Client: How does an antibody grip a largely helical site where acidic side chains lie beside greasy ones? Burying the greasy ones sheds water, but burying an unpaired charge is costly.

Consultant: That is the problem posed by this DUF3806 domain-containing protein from Actinomycetes. Every structure here is computed, as is every verdict on whether binding rises, falls or holds; nothing is measured.

Client: The target sequence is: MSLPVPLTVETAAALADSVVDAARQLNGVELDFSEASLAQVDAILDEFHEIGSRATASATVAFGAYIGEVLVRNAGYRWRDTTAEERDLYGGWPMVVARDADQKVANPIGKAFKRVDNGPGEGVAFFYTVMAQS

The starting Fv is: VH: QVQLVQSGSELKKPGASVKVSCKASGYTFTDYDMHWVRQAPGQGLEWMGWINVKKGIITYADDFKGRFVFSLDTSVSTAYLQISSLKAEDTAVYYCARSLGSFGILAYWGQGTLVTVSS VL: DIVMTQSPLSLPVTPGEPASISCKSSQSLYNELLFEFFLAWYLQKPGQSPQLLIYWASYRASGVPDRFSGSGSGTDFTLKISRVEAEDVGVYYCKQSKILNAFGQGTKLEIK

The two are predicted to dock like this:
């Protein structure tokens, strides 16, 4: 099943918004783009682990967009396309979030896939904490 | 190796009660939902309901609200189905099944427990 | 409540030939969180417990031969067996898990 919209710099926020609407169907899982909401994202991605990221790939990309948007809204990051060098180093992901103030780069889509495939040691709430630090 | 091992067959008279057990092994019992499924002789599968084992929340299908009670003993990784006031039409094989996540994908099944209700 | 309707209810097949089983739901099985249809297929061989074949309309469960494939979207789903083998005999059930759970009536596949 394909994403409702293609993931681009221009569509990442809309894709993250669609995740919020869908997550509400989990009986009141309310994603509000706060740092605290990432604990709920960790719990949802944990449910994908046994199935695997191949079968859950579209949802995992969408949650990656959500994680990135939390960094954008709260920690001074912006979406941009991955450079050729970054694709070589980071496994070919098409987009990252970057912070001009200190030149940090984060790969929230790749992180969501690692969380699904490798489990709680790849926690997205902890990832945010590390990447948000000055 | 996920395994669900159910208790043995039961022969009961109408009006009695029965308690079927489903002992789980090979995984963390509290991380996965447990479902119960009925199959009357020569008939199809009927979903009876499920337990969210972590939260202890039980949901029954409409036709199974009443005499059918699900319960757990997490200290021995066991789910139970109790049927009270047994009727002849309760004669069936009863299966437990574990889902993948909370998605209702019944990947692992017990061997089934035949309950026979006869005068 | 989502009603699941299978057809045919009985399916005699010659070994080596393809088989196709239809499952229709009374409402869309699309899940907006997963972007998948919450439809699974199970096989119950004679004298055995049911076993999972396909989940989310088209994903084969672990250990299921690639002659089994699932397809469909919305309310219309199909299980196909490209070449039926003797071990494929049994009753095939679809099940939805979008709103609670419900099985179809079953399709008995027999060798003729």
């Amino acid at each position: 099943m394909s994403l409702p919209v293609p993931l681009t710099v221009e569509t990442a926020a809309a894709l993250a918004d669609s995740v919020v609407d869908a997550a509400r169907q989990l009986n009141g899982v309310e994603l509000d783009f706060s740092e605290a909401s990432l604990a709920q994202v960790d719990a949802i991605l944990d449910e994908f682990h046994e199935i695997g990221s191949r079968a859950t790939a579209s949802a995992t990309v969408a949650f990656g967009a959500y994680i990135g948007e939390v960094l954008v809204r709260n920690a001074g990051y912006r979406w941009r396309d991955t450079t050729a060098e970054e694709r070589d180093l980071y496994g070919g992901w098409p987009m990252v979030v970057a912070r001009d103030a200190d030149q940090k780069v984060a790969n929230p889509i790749g992180k969501a896939f690692k969380r699904v495939d490798n489990g709680p040691g790849e926690g997205v709430a902890f990832f945010y904490t590390v990447m948000a630090q000055s | 190796q996920v395994q669900l091992v159910q208790s043995g067959s039961e022969l009961k008279k109408p009006g009695a009660s029965v308690k079927v057990s489903c002992k789980a092994s090979g995984y963390t019992f509290t991380d996965y939902d447990m479902h119960w499924v009925r199959q009357a002789p020569g008939q199809g599968l009927e979903w009876m309901g499920w337990i969210n084992v972590k939260k202890g929340i039980i949901t029954y299908a409409d036709d199974f609200k009443g005499r059918f009670v699900f319960s757990l003993d997490t200290s021995v990784s066991t789910a139970y189905l109790q049927i009270s006031s047994l009727k002849a039409e309760d004669t069936a094989v009863y299966y437990c099944a574990r889902s993948l996540g909370s998605f209702g994908i019944l990947a692992y099944w017990g061997q089934g427990t035949l309950v026979t209700v006869s005068s | 409540d989502i009603v699941m309707t299978q057809s045919p209810l009985s399916l005699p097949v010659t070994p080596g030939e393809p088989a196709s089983i239809s499952c229709k739901s009374s409402q869309s099985l699309y899940n907006e969180l997963l972007f998948e249809f919450f439809l699974a297929w199970y096989l119950q061989k004679p004298g055995q417990s049911p076993q999972l074949l396909i989940y989310w309309a088209s994903y084969r469960a672990s250990g299921v031969p690639d002659r089994f494939s699932g397809s469909g979207s919305g309310t219309d789903f199909t299980l196909k067996i490209s070449r039926v083998e003797a071990e494929d005999v049994g009753v095939y059930y679809c099940k939805q898990s979008k709103i609670l759970n419900a099985f179809g009536q079953g399709t008995k596949l027999e060798i003729k």

Consultant: Numbering runs sequentially along each chain. Binder residues carry VH or VL; bare numbers belong to the target.

Client: The first trial is VH F103L/A107R with VL L33N. VH F103 contacts E47, F48 and I51, VH A107 has no steady partner, and VL L33 meets A22, A23, L26 and F63. Gain, loss or neutral?

Consultant: A predicted loss, with no reliable placement of the binder. Weakening two hydrophobic contacts may be responsible, though the swaps cannot be separated.

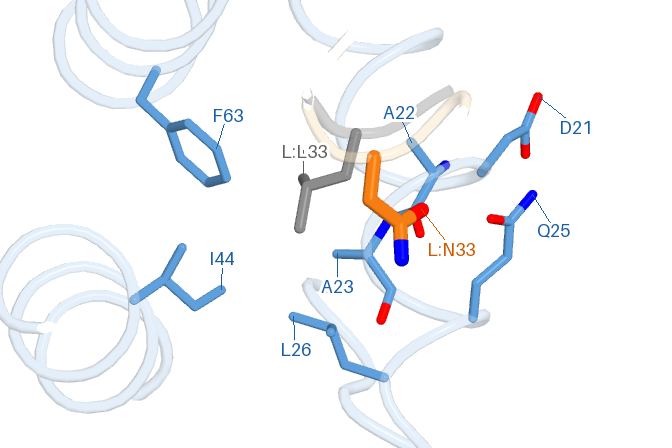
VL L33N near target A22, L26 and F63, with the old side chain gray, the new one orange and target residues blue. Throughout, dashed lines are the polar contacts of just the one model drawn; the discussion ignores those that don't recur across predictions.

Client: Would VH L100H/Y108S with VL Y55H compromise the hold? VH L100 rests against E50 and I51, VH Y108 grazes E50, and VL Y55 grazes I51 and A55.

Consultant: Yes, the prediction is weaker and the pose uncertain. The more polar replacements may cover I51 less well.

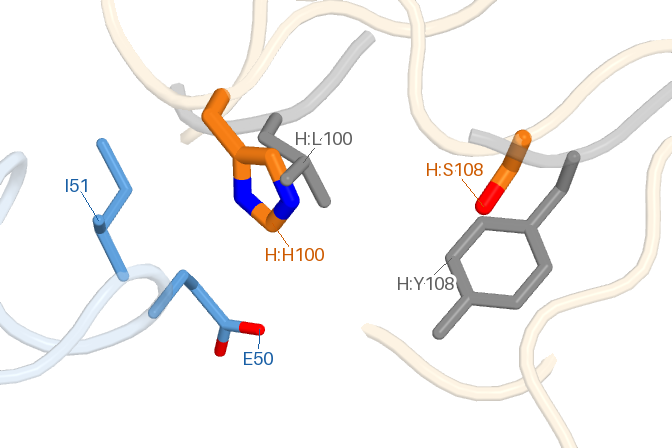
VH L100H/Y108S with target E50 and I51.

Client: What would you expect from VH S102E with VL Y30N/F35L? VH S102 hydrogen-bonds to E47, VL Y30 touches M1, and VL F35 spans M1, P4, S58, A59 and A62.

Consultant: Probably weaker binding, and no dependable pose emerges. Glutamate beside E47 could be repelled, but two aromatic rings also disappear.

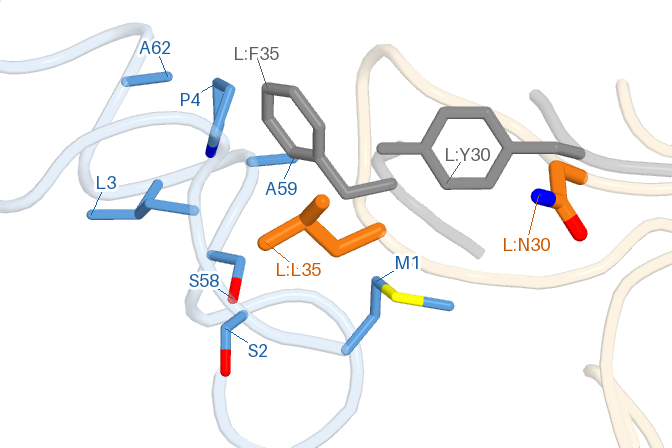
VL Y30N/F35L with target M1, P4, S58, A59 and A62.

Client: VL L34 lies against F48. How does VL L34F compare in affinity?

Consultant: It is predicted to fall short of the starting design. Its placement is unresolved, so crowding by the ring is only a guess.

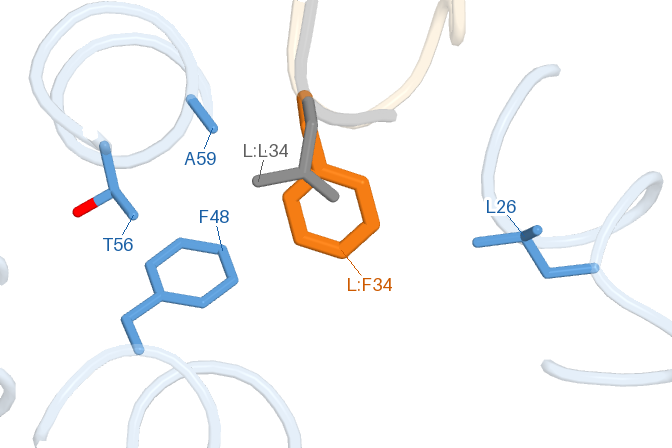
VL L34F with target L26, F48, T56 and A59.

Client: How would you label VL L33F/W56L/A57V? VL L33 occupies the patch around L26, VL W56 covers I51, A55 and T56, and VL A57 has no lasting contact.

Consultant: A large predicted gain, making this the working design. VL F33 reaches A22, L26, I44, F48 and F63, while VL L56 only skims the target and VL V57 stays clear. VL Y55 gains a hydrogen bond to the I51 backbone, and VL Y59 meets R54. Better filling of the hydrophobic patch is plausible, though no swap is isolated.

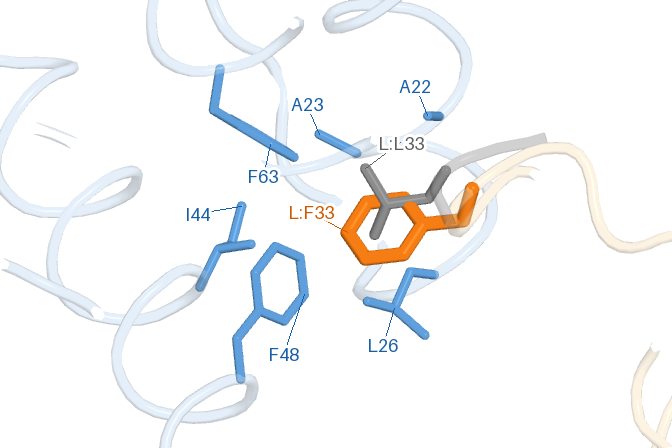
VL L33F with target A22, L26, I44, F48 and F63.

Client: VL F35 now sits against P4, S58 and A59. Would VL F35G loosen the grip?

Consultant: Likely so, by the prediction. Glycine makes no steady contact, and VH L100 loses I51. New contacts elsewhere apparently cannot replace the missing side chain.

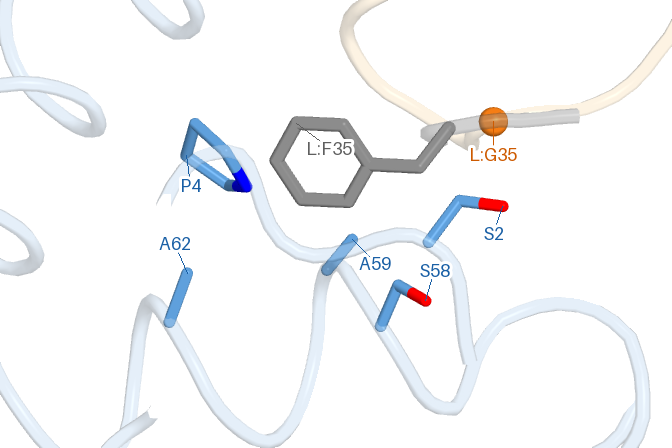
VL F35G with target P4, S58 and A59.

Client: What should VH S102H with VL F33M/L34N do? The old residues bond to E47, fill the L26 patch and touch F48, respectively.

Consultant: Probably weaken binding greatly; the model finds no convincing arrangement. Disturbing two neighbours of F48 together may be the cause.

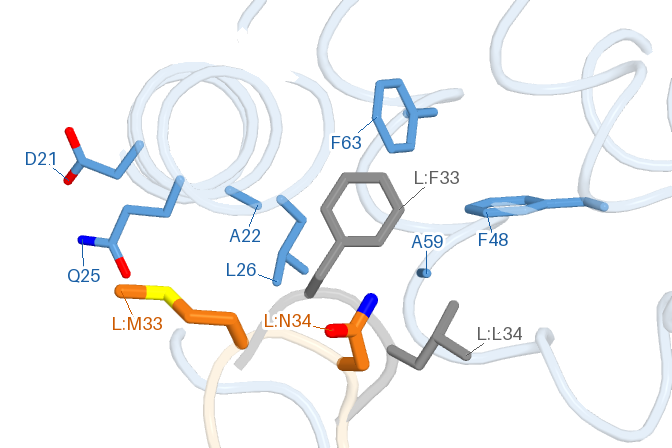
VL F33M/L34N with target A22, L26, F48 and F63.

Client: VH F103 nestles against L26, F48 and I51. How does VH F103H compare?

Consultant: Its predicted affinity falls far below the working design's, with no trustworthy pose. Histidine is smaller and more polar, presumably a poor match for three greasy partners.

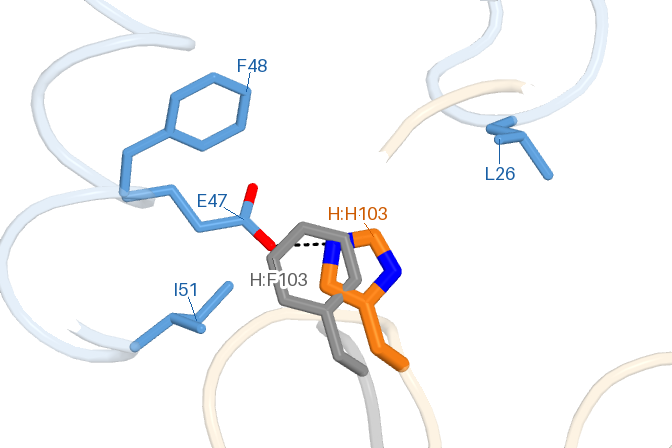
VH F103H with target L26, E47, F48 and I51.

Client: VL E36 only brushes A55. Is VL E36Q a gain, a loss or neutral?

Consultant: A predicted gain, and it is carried forward. Glutamine hydrogen-bonds to the A55 backbone. Its amide can donate a hydrogen bond where a carboxylate cannot, which probably explains the benefit.

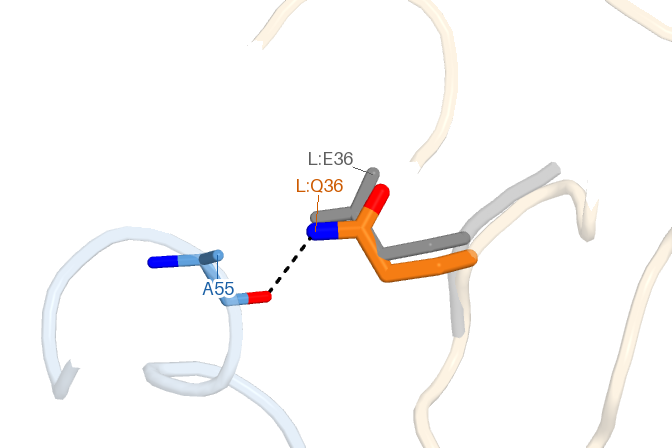
VL E36Q with target A55.

Client: Would VH S102N with VL Y30H/F33R compromise binding? VH S102 bonds to E47, VL Y30 skims S2, and VL F33 fills the patch from A22 to F63.

Consultant: Unlikely; the computed hold stays about the same, so the working design stands. VH N102 and VL H30 contribute little contact, but VL R33 keeps L26 and forms a salt bridge with E47, and the VH G101 backbone bonds to E50. New polar contacts may offset lost packing.

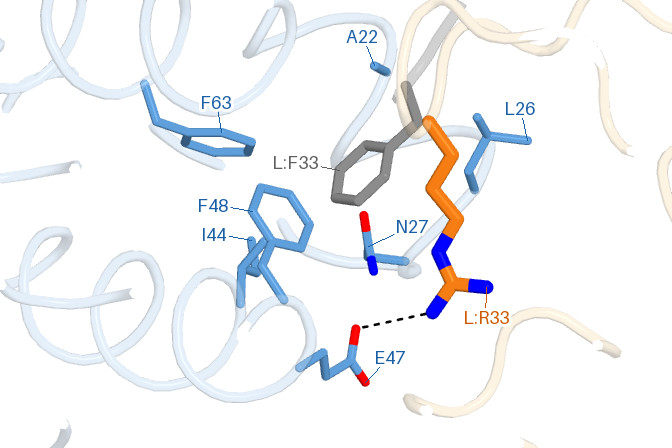
VL F33R with target L26, E47 and F48.

Client: What do you expect of VH Y32N/S102K with VL Y55L? VH Y32 leans on E50, VH S102 bonds to E47, and VL Y55 touches I51 and bonds to its backbone.

Consultant: Probably stronger binding, and all three are kept. VH N32 hydrogen-bonds to E50, VH K102 lies along E47 with the backbone bond intact, and VL L55 makes only glancing contact. Positive charge may suit this acidic stretch, although no new salt bridge appears and the credit cannot be divided.

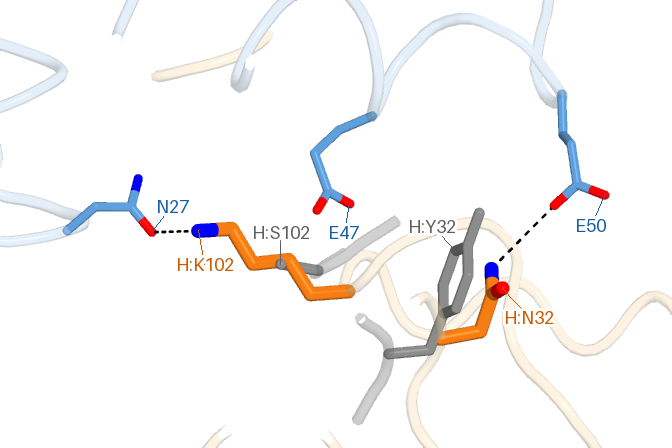
VH Y32N/S102K with target N27, E47 and E50.

Client: How does VH K102Q with VL L56W compare? The lysine holds E47, and the leucine touches A55.

Consultant: It is predicted to outperform the working design and replaces it. VH Q102 hydrogen-bonds to N27, E47 and the L26 backbone, while the restored tryptophan covers I51, A55 and T56. Either could outweigh the loss of the VH N32 bond to E50.

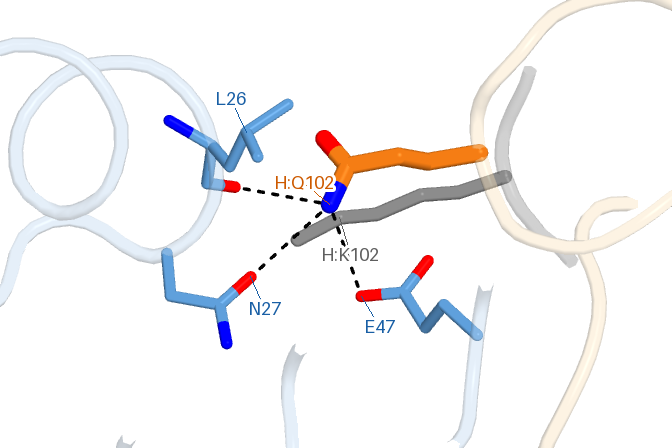
VH K102Q with target L26, N27 and E47.

Client: VL L34 now contacts both L26 and F48. What label does VL L34P get?

Consultant: A predicted loss. Proline scarcely reaches F48 and A59, and VL F33 shifts from D21 and Q25 toward L26, F48 and A59. Given the phenylalanine result too, leucine's shape seems to fit this spot.

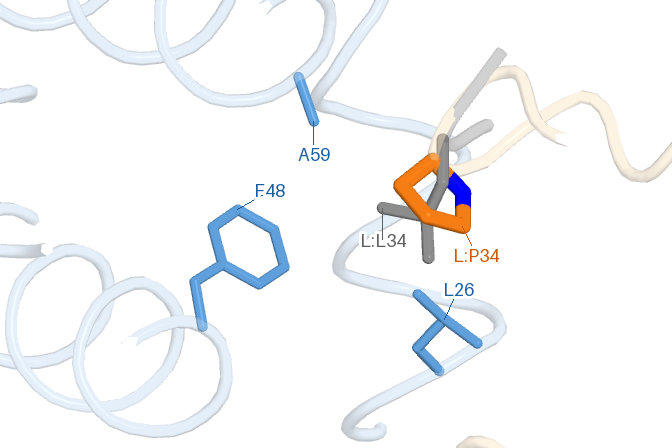
VL L34P with target L26, F48 and A59.

Client: Would VH L100N with VL L55E/W56F weaken the hold? VH L100 meets E50 and I51, VL L55 brushes I51 and A55, and VL W56 covers I51, A55 and T56.

Consultant: Yes, severely, in the prediction. VL E55 forms a salt bridge with R54 and VL F56 meets R54 and A55, but VH N100 loses contact. The pose shifts, breaking the VH R98 salt bridge to E50 and the VH Q102 contacts with L26. Giving up I51 probably costs more than R54 repays.

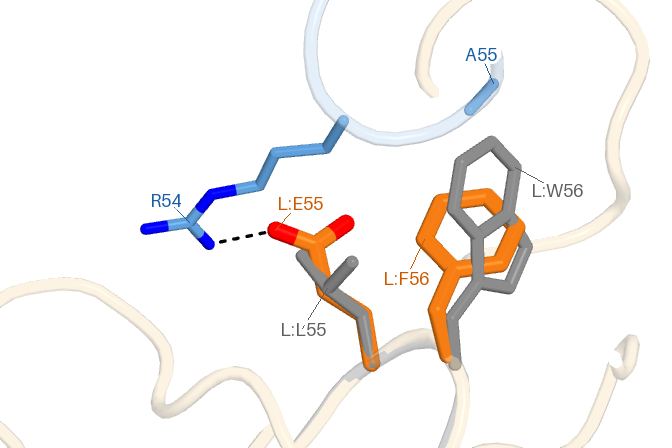
VL L55E/W56F with target R54 and A55.

Client: VH G101 lightly touches E47. What would VH G101H do?

Consultant: Probably weaken binding. Histidine settles against E47 and VH Y108 bonds to E50, but VH Q102 loses its N27 bond and its backbone bond to E47. The added bulk seems to displace its neighbour.

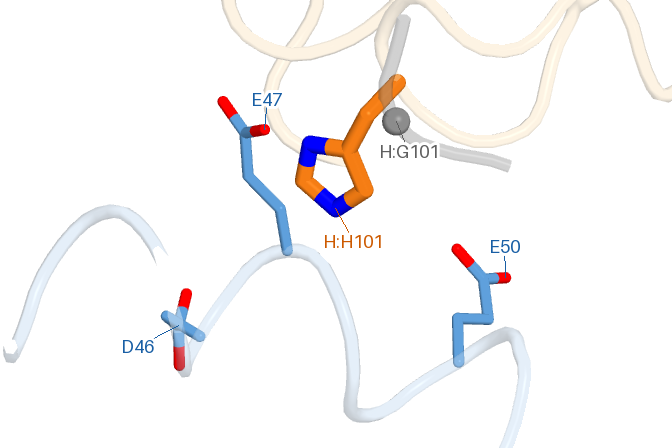
VH G101H with target D46, E47 and E50.

Client: How does VH N32Q with VL F35I compare? VH N32 grazes E50; VL F35 meets P4, S58 and A59, and its backbone bonds to S2.

Consultant: It closely matches the working design in predicted affinity and is not adopted. VH Q32 still just grazes E50, while VL I35 contacts S2, L3, P4 and S58. Unlike glycine, isoleucine apparently supplies enough hydrophobic surface.

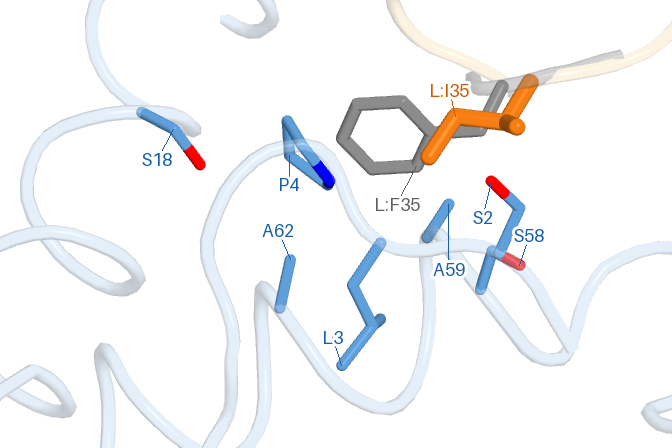
VL F35I with target S2, L3, P4 and S58.

Client: Which design is best overall?

Consultant: The one carrying VH Y32N/S102Q and VL L33F/E36Q/Y55L/A57V. It is predicted to bind far better than the start, with a confidently modelled interface.

Its sequence is: VH: QVQLVQSGSELKKPGASVKVSCKASGYTFTDNDMHWVRQAPGQGLEWMGWINVKKGIITYADDFKGRFVFSLDTSVSTAYLQISSLKAEDTAVYYCARSLGQFGILAYWGQGTLVTVSS VL: DIVMTQSPLSLPVTPGEPASISCKSSQSLYNEFLFQFFLAWYLQKPGQSPQLLILWVSYRASGVPDRFSGSGSGTDFTLKISRVEAEDVGVYYCKQSKILNAFGQGTKLEIK

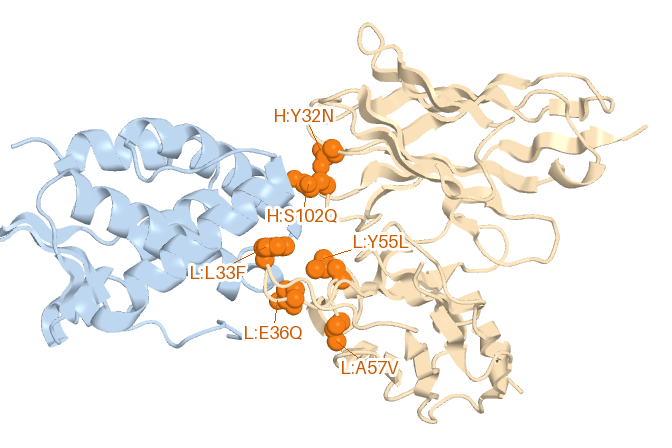
The whole final complex, with the target pale blue, the binder pale orange and side chains that differ from the start as orange spheres.

Client: So what does this target want?

Consultant: The predictions favor hydrophobic cover over L26, F48 and I51, supplied by phenylalanine at VH 103 and leucine at VL 34, supported by VH L100 and VL W56. VL 35 wants a substantial nonpolar side chain near P4. Phenylalanine serves at VL 33, though arginine is tolerated alongside other swaps.

Around that core, they favor glutamine at VL 36 for the A55 backbone and, less certainly, at VH 102 for N27 and E47, with VH R98 pairing with E50. They argue against histidine at VH 101 or 103, proline or phenylalanine at VL 34, glycine at VL 35, and trading cover of I51 for a salt bridge at the edge.